The target is an ASCH domain-containing protein from Rhodococcus.

Target sequence: MTGSETSTAPTRESVTVVTIDHRHGTTVTAHRTEQGAERALHDHATTWWHELADDPGPIPDEPSAAIEEYFARHPSDFRTTEVVELLD

Starting nanobody, numbered sequentially along the chain: EVQLAESGGGLVEPGGSLRLSCAASGRGVRILRMGWGRQAPGKQRELVATISNSGDIKYVDSVKGRFTISRDNAKNTVYLQMNSLKPEDTAVYYCNALYLDAGGDFLLSWGQGTQVTVSS

Computed backbone of the complex, before any changes:
Amino acid sequence: MTGSETSTAPTRESVTVVTIDHRHGTTVTAHRTEQGAERALHDHATTWWHELADDPGPIPDEPSAAIEEYFARHPSDFRTTEVVELLD
Amino acid sequence: EVQLAESGGGLVEPGGSLRLSCAASGRGVRILRMGWGRQAPGKQRELVATISNSGDIKYVDSVKGRFTISRDNAKNTVYLQMNSLKPEDTAVYYCNALYLDAGGDFLLSWGQGTQVTVSS
Repeated sequence: MTGSETSTAPTRESVTVVTIDHRHGTTVTAHRTEQGAERALHDHATTWWHELADDPGPIPDEPSAAIEEYFARHPSDFRTTEVVELLD
Repeated sequence: EVQLAESGGGLVEPGGSLRLSCAASGRGVRILRMGWGRQAPGKQRELVATISNSGDIKYVDSVKGRFTISRDNAKNTVYLQMNSLKPEDTAVYYCNALYLDAGGDFLLSWGQGTQVTVSS
């Protein structure tokens, strides 16, 4: 009898570490999913969109587009993203 | 806590060169990435260059081809070789390190900075 319960791949423990440097301080957060990391970046971009210009224009509907435009246009904010495997 | 010690700043003529160094130290920490930022008078700080544990390197466009980041992993030391310096490179240069502390937290530390002045 061959079981159909065979795992196709071992679960990898990894997190995505997001660093955002902003005039109010630098934040470092860790996320289990890319979606969580994207949400953190998108929340920052939308919160501080007004810093891009006196009339900064509309925020793109697509979260990834909003993130890319925010960090490309902002005079000083920067972000980094690193996938870190939690291995001993 | 990671401590960062920068050195190598100074006054140099346009077209000249400087080499910055930054040594990172701390008990029970794992350095994941080191890099440099700079802040010119009246401007906000900007990223200049980074190098990760895996050796991935990034530069801001304005320094590509002129600046080179490198590291000595045995000493947790990062270097920034700055060639063909221009007046617009004048700034305080700050070292930074992204690290995992002993308690399992991901943290970013900045150094106190070293002044680079490019003037004729």

All structures and binding effects described here were predicted by computation, and none was measured.

## Candidate 1: Asn53→Asp

The Asn53→Asp variant was predicted to bind the target better than the starting nanobody, and it became the working design. The starting nanobody could not be placed reliably on the target, whereas this variant could. Yet Asp53, in CDR2, made no lasting contact with the target, so the contacts did not explain the gain.

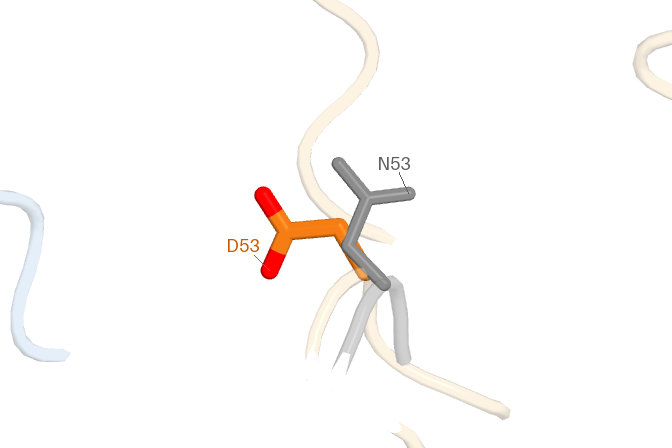
Asn53→Asp, with the old side chain gray and the new one orange; target residues, blue in close-ups, are too distant to appear here. Each close-up shows one of several predicted models, with close polar atoms joined by dashes; the discussion ignores those that don't recur across predictions.

## Candidate 2: Asp105→Arg

Asp105→Arg was expected to leave the complex about as stable as before, and was not kept. Neither side chain at this CDR3 position held a contact with the target, which may be why even a charge reversal mattered so little.

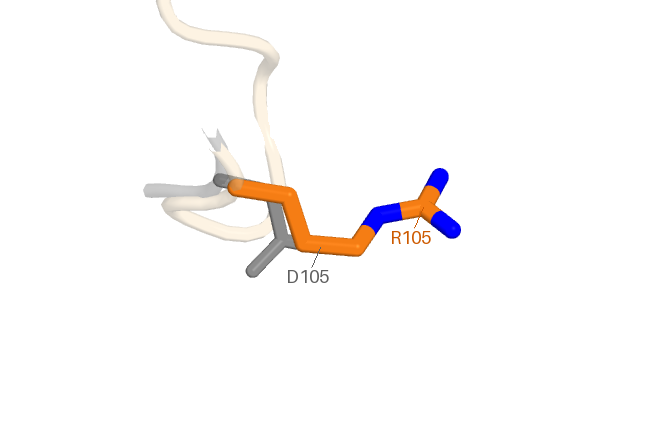
Asp105→Arg, with no target residue near enough to draw.

## Candidate 3: Arg33→Gln

The binder with Arg33→Gln fell far below the working design in predicted binding. Arg33, in CDR1, had lain against target Thr80 and Glu82, hydrogen-bonding to the first and forming a salt bridge with the second. With glutamine, no reliable pose emerged. Being shorter and neutral, it probably lacked the reach and charge this site needed, and Arg33 stayed.

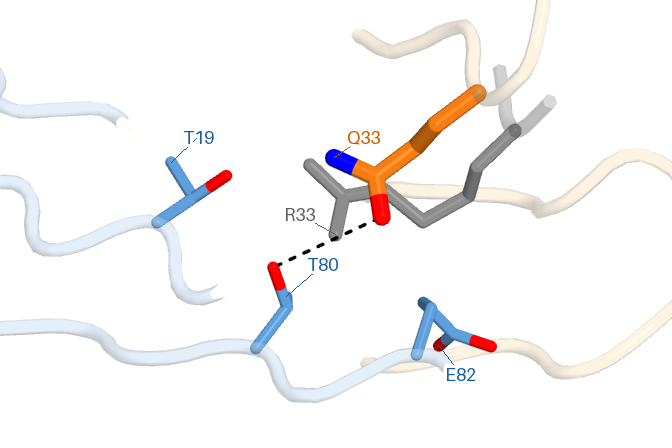
Arg33→Gln beside target Thr19, Thr80 and Glu82.

## Candidate 4: Leu32→Gln

Leu32→Gln was computed to be highly unfavorable and was dropped. Leu32, also in CDR1, had rested on Val84 in a target strand, and the variant had no convincing placement. A polar amide is a poor partner for valine's methyl groups, so the loss of a hydrophobic contact was the likely cause.

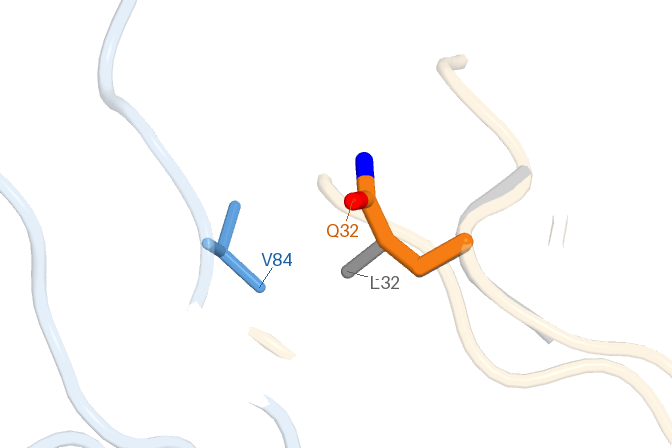
Leu32→Gln near target Val84, with the variant superposed on the earlier pose.

## Candidate 5: Leu32→Phe

The Leu32→Phe variant was predicted to bind about as well as the working design. The phenyl ring took over leucine's contact with target Val84 and found no additional partner. Either large hydrophobic side chain seemed adequate, and leucine remained.

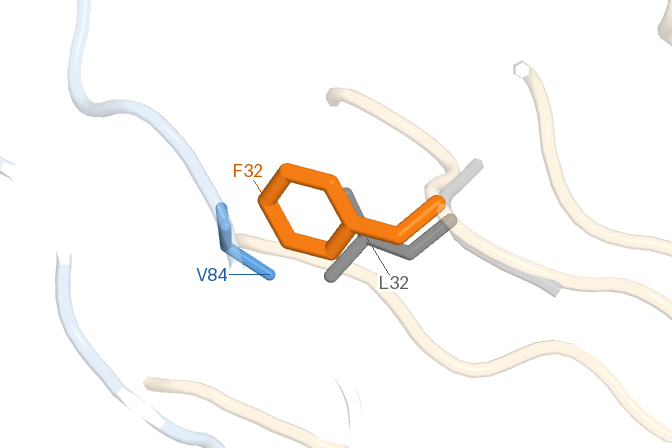
Leu32→Phe beside target Val84.

## Candidate 6: Phe106→Asn

Phe106→Asn was expected to weaken the complex severely. The CDR3 phenylalanine had covered target Val15, Val17, Ala30 and Val84, a nonpolar patch on the strands, and without it the binder found no dependable pose. Small, polar asparagine presumably could not bury that surface. Phe106 was retained.

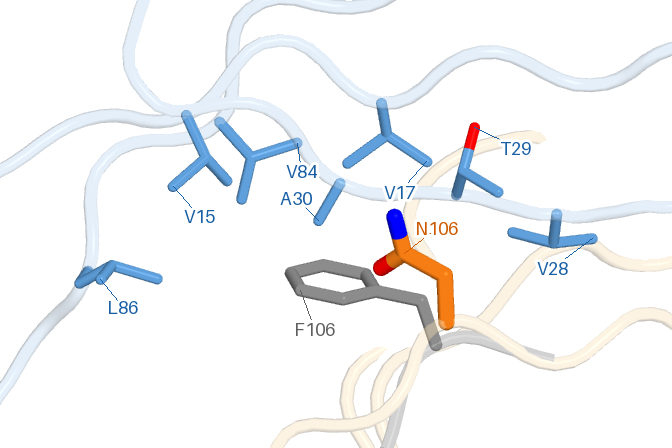
Phe106→Asn superposed on the earlier pose, among target residues including Val15, Val17, Ala30 and Val84.

## Candidate 7: Ile57→Ala

The binder with Ile57→Ala was predicted to outbind the working design, and the edit was carried forward alongside Asp53. Neither isoleucine nor the much smaller alanine engaged the target consistently from this CDR2 position. An indirect effect on the loop was possible, but the contacts offered no explanation.

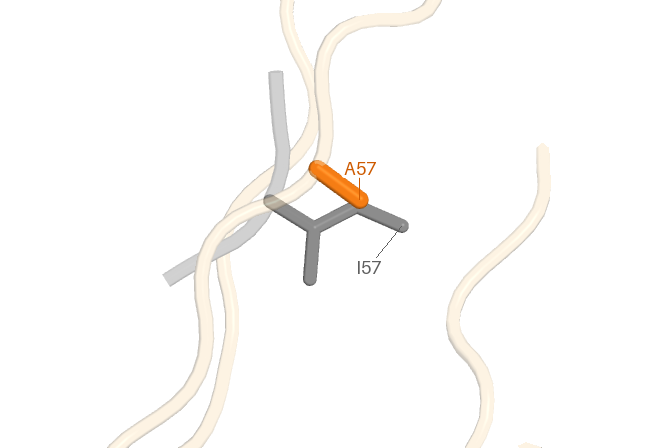
Ile57→Ala, with no target residue within drawing distance.

## Candidate 8: Leu108→Phe

Leu108→Phe was computed to be favorable and joined the working design. At this CDR3 position leucine had contacted target Thr26, while phenylalanine reached Thr19 as well. Threonines offer methyl groups for packing, and the broader ring probably covered them better. The gain came even though binder Arg33 lost its hydrogen bond to target Thr80.

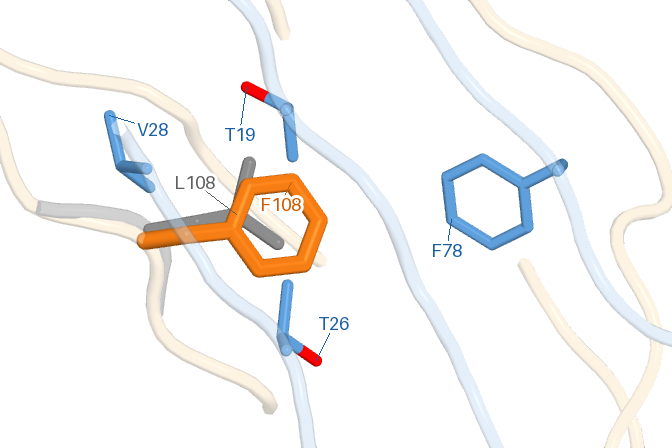
Leu108→Phe with target Thr19, Thr26, Val28 and Phe78.

## Candidate 9: Phe108→His

The Phe108→His variant was modelled as binding about equally well. Histidine preserved the contacts with target Thr19 and Thr26 and added Val28, without any net benefit. This suggested that a more polar flat ring could serve here too. The working design kept phenylalanine.

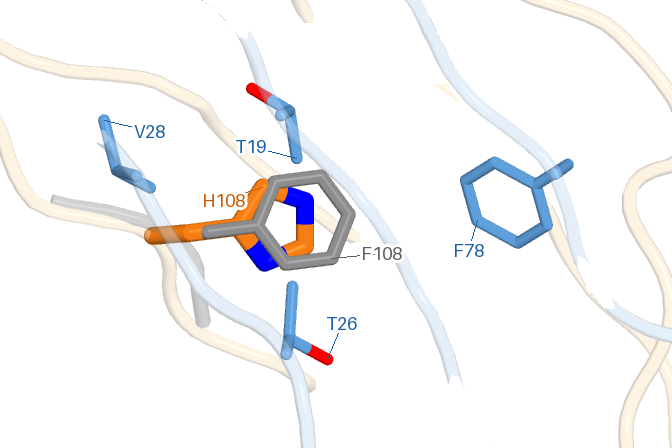
Phe108→His with target Thr19, Thr26, Val28 and Phe78.

## Candidate 10: Arg30→Tyr

Arg30→Tyr was expected to weaken the complex and was set aside. Arg30, in CDR1, had hydrogen-bonded to the backbone of target Glu85 and leaned on Leu87. The stiffer tyrosine held no contact, perhaps because it could not follow arginine's flexible path.

The pose also shifted. Binder Gln44 gained hydrogen bonds to the backbone of target Phe71 and His74, and binder Phe106 reached target Val28. These apparently did not make up for the losses, which included binder Arg33's packing against target Thr80 and Glu82 and the salt bridge from binder Arg45 to target Asp21.

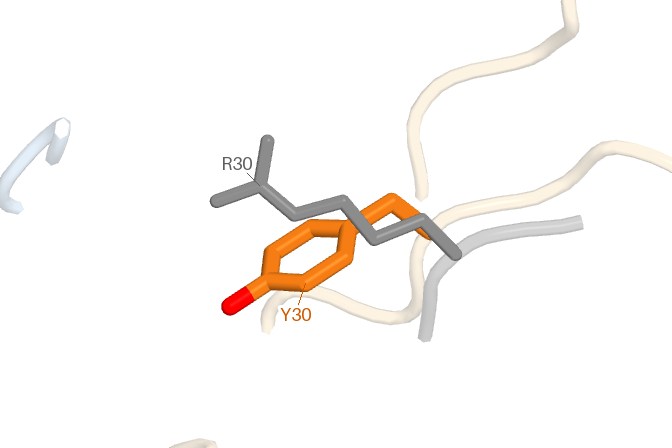
Arg30→Tyr, with the earlier binder superposed on the variant's pose and no target residue close enough to show.

## Candidate 11: Phe106→Trp

The binder with Phe106→Trp trailed the working design by a wide margin in predicted binding. It adopted a different pose, with tryptophan against target Glu62, Ser64 and Ala65 instead of the valine-rich patch that phenylalanine had occupied. Taken with the asparagine result, this implied that the patch needed a hydrophobic group of limited size. Phe106 stayed.

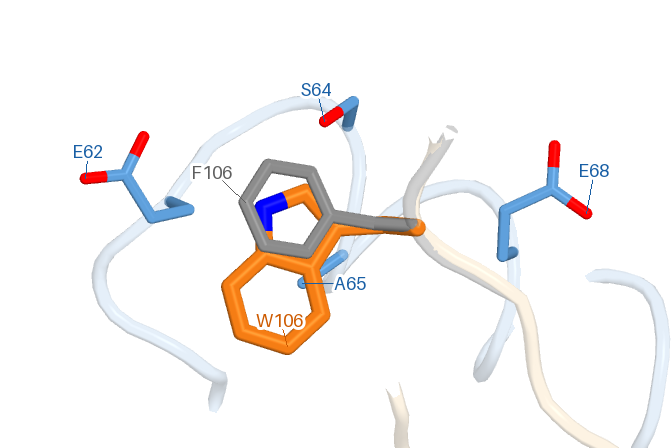
Phe106→Trp near target Glu62, Ser64, Ala65 and Glu68, with the earlier binder superposed on the variant's pose.

## Candidate 12: Arg33→Glu

Arg33→Glu was computed to be strongly unfavorable and was discarded. Arginine had packed against target Thr80 and paired with Glu82, while the variant could not be placed with confidence. In the old pose, glutamate would have faced a like charge. Since neutral glutamine had also fared very poorly, losing the positive charge probably mattered even apart from repulsion.

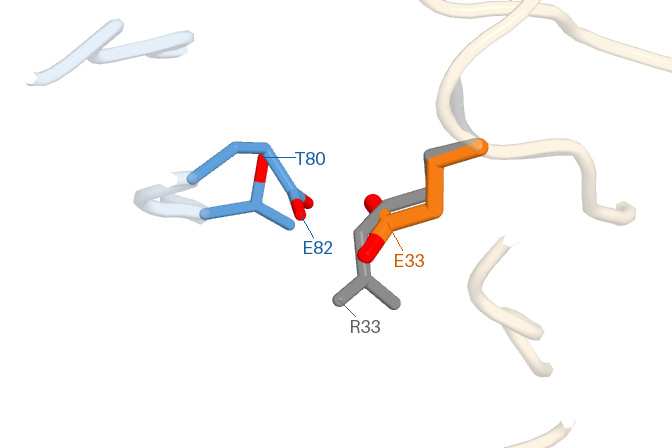
Arg33→Glu superposed on the earlier pose, beside target Thr80 and Glu82.

## Candidate 13: Leu98→His

The Leu98→His variant was predicted to bind far worse and was not kept. Leu98, in CDR3, had nestled against target Val17, Val28 and Glu82, and histidine left the binder without a well-defined pose. Its polar, planar ring was probably a poor fit against the valines, where a branched aliphatic side chain could be buried easily.

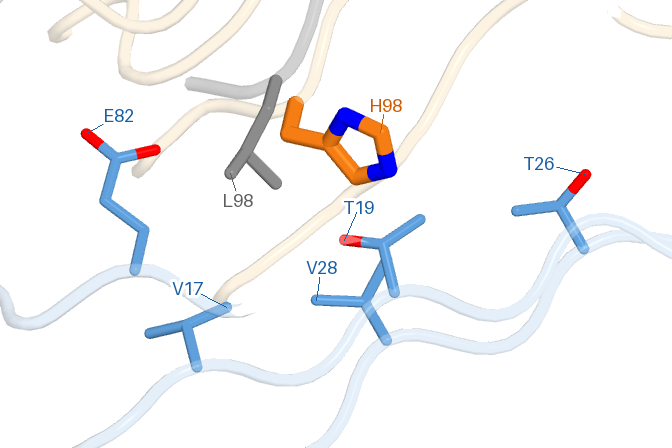
Leu98→His among target Val17, Thr19, Thr26, Val28 and Glu82.

## Candidate 14: Leu32→Val

Leu32→Val was expected to loosen the complex, so leucine was again retained. Valine contacted target Glu82 in place of Val84. With phenylalanine tolerated and glutamine very costly, the simplest reading was that this position needed both hydrophobicity and enough length to reach target Val84.

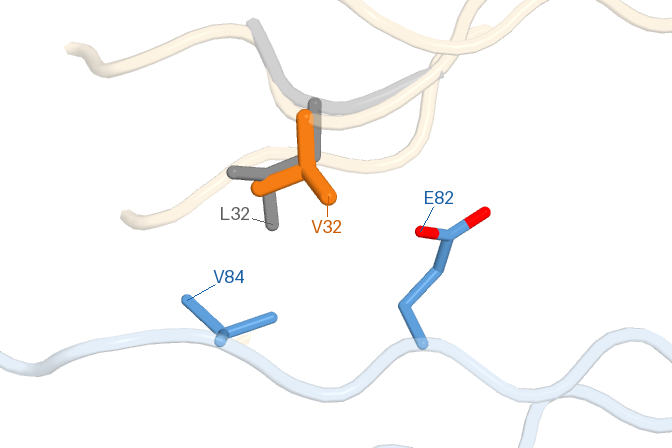
Leu32→Val beside target Glu82 and Val84.

## Candidate 15: Asp105→Ile

The binder with Asp105→Ile roughly matched the working design in predicted binding, and Asp105 stayed. Like aspartate, isoleucine formed no persistent contact with the target. Acidic, basic and hydrophobic side chains had now behaved alike here, consistent with a position outside the interface.

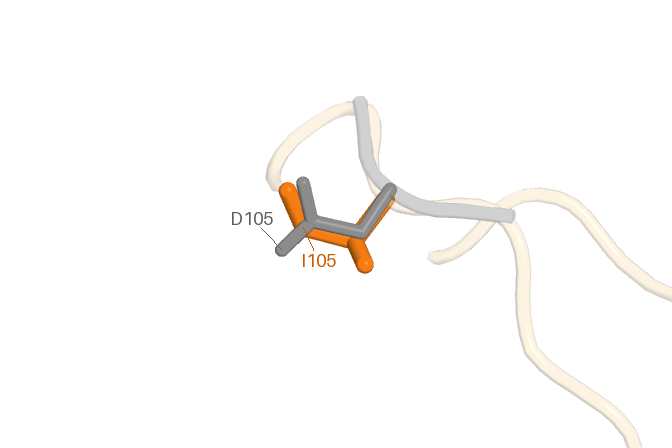
Asp105→Ile, with no target residue near enough to appear.

## Candidate 16: Leu107→Ile

Leu107→Ile had essentially no computed effect and was not adopted. Both isomers only grazed target Val28, so moving the branch point of this CDR3 side chain probably changed little at the interface.

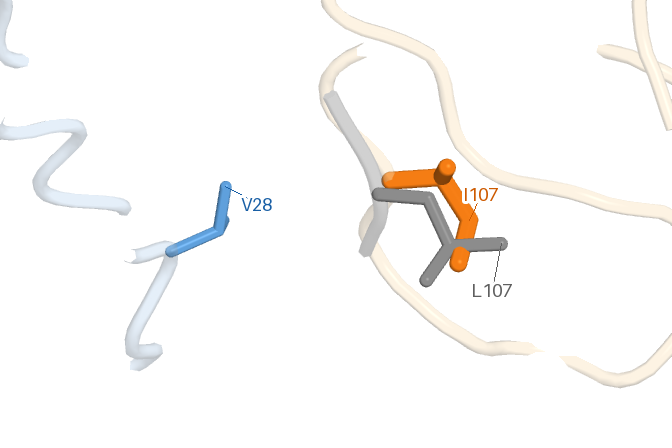
Leu107→Ile near target Val28.

## Candidate 17: Phe108→Gln

The Phe108→Gln variant was predicted to bind much more weakly and was dropped. Where the ring had covered target Thr19 and Thr26, glutamine merely brushed Thr26, and the binder shifted. Binder Arg33 gained a salt bridge to target Asp21, while binder Leu47 and Thr50 settled against target Asp21 and Phe78, respectively.

Meanwhile, binder Arg30 lost its hydrogen bond to the target's Glu85 backbone, and binder Leu32 and Arg33 lost their packing against target Val84 and Glu82, respectively. Histidine had been tolerated, so polarity alone was an unlikely cause. Flexible glutamine more likely lacked the packing surface that a ring, or to a lesser degree leucine, provided.

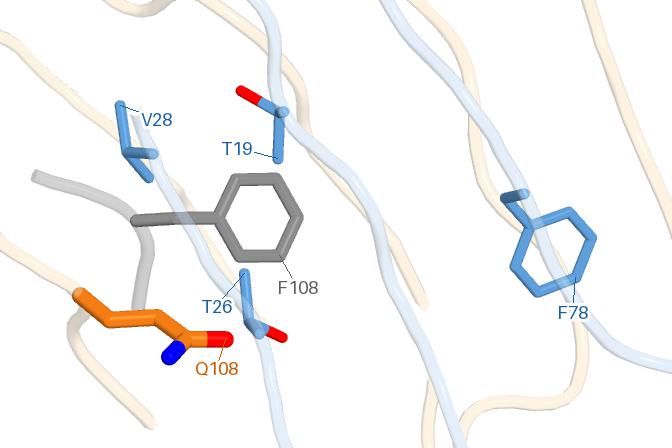
Phe108→Gln with target Thr19, Thr26, Val28 and Phe78.

## The final design and what the target favors

The best design carried Asn53→Asp + Ile57→Ala + Leu108→Phe. It was predicted to bind far better than the starting nanobody, with moderate confidence in the modelled interface.

Final sequence: EVQLAESGGGLVEPGGSLRLSCAASGRGVRILRMGWGRQAPGKQRELVATISDSGDAKYVDSVKGRFTISRDNAKNTVYLQMNSLKPEDTAVYYCNALYLDAGGDFLFSWGQGTQVTVSS

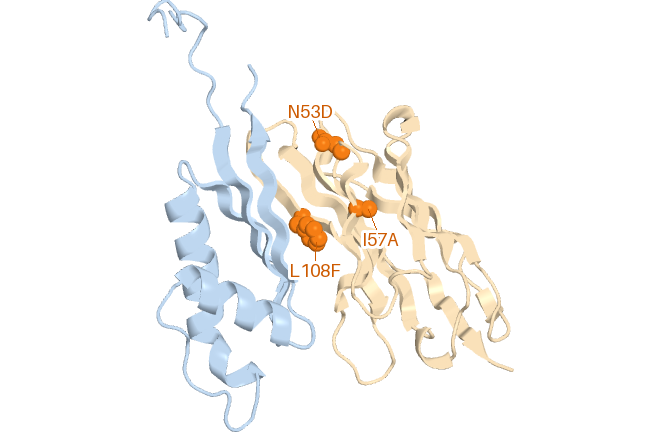
The final complex, with the target pale blue, the binder pale orange and the side chains that differ from the start as orange spheres.

The predictions favored a binder that covered the target's strands with well-fitted hydrophobic side chains. In CDR3, that meant Phe106 on the valine-rich patch, Leu98 against target Val17 and Val28, and a flat ring, phenylalanine or histidine, at position 108 over target Thr19 and Thr26. In CDR1, they favored leucine or phenylalanine at position 32 on target Val84, Arg33 paired with target Glu82, and Arg30 reaching the backbone of target Glu85.

The framework also took part, though these positions were never varied: Arg45 paired with target Asp21, Leu47 and Trp110 lay against target Phe78, and Trp110 hydrogen-bonded to target Thr26. Binder Asp53 and Ala57 were favored without steady contacts, while positions 105 and 107 tolerated what was tried.

The changes to avoid in the binder, by these predictions, were removing or reversing the charge at 33, tyrosine at 30, a polar or short side chain at 32, polar replacements at 98 or 106, the bulkier tryptophan at 106, and glutamine at 108.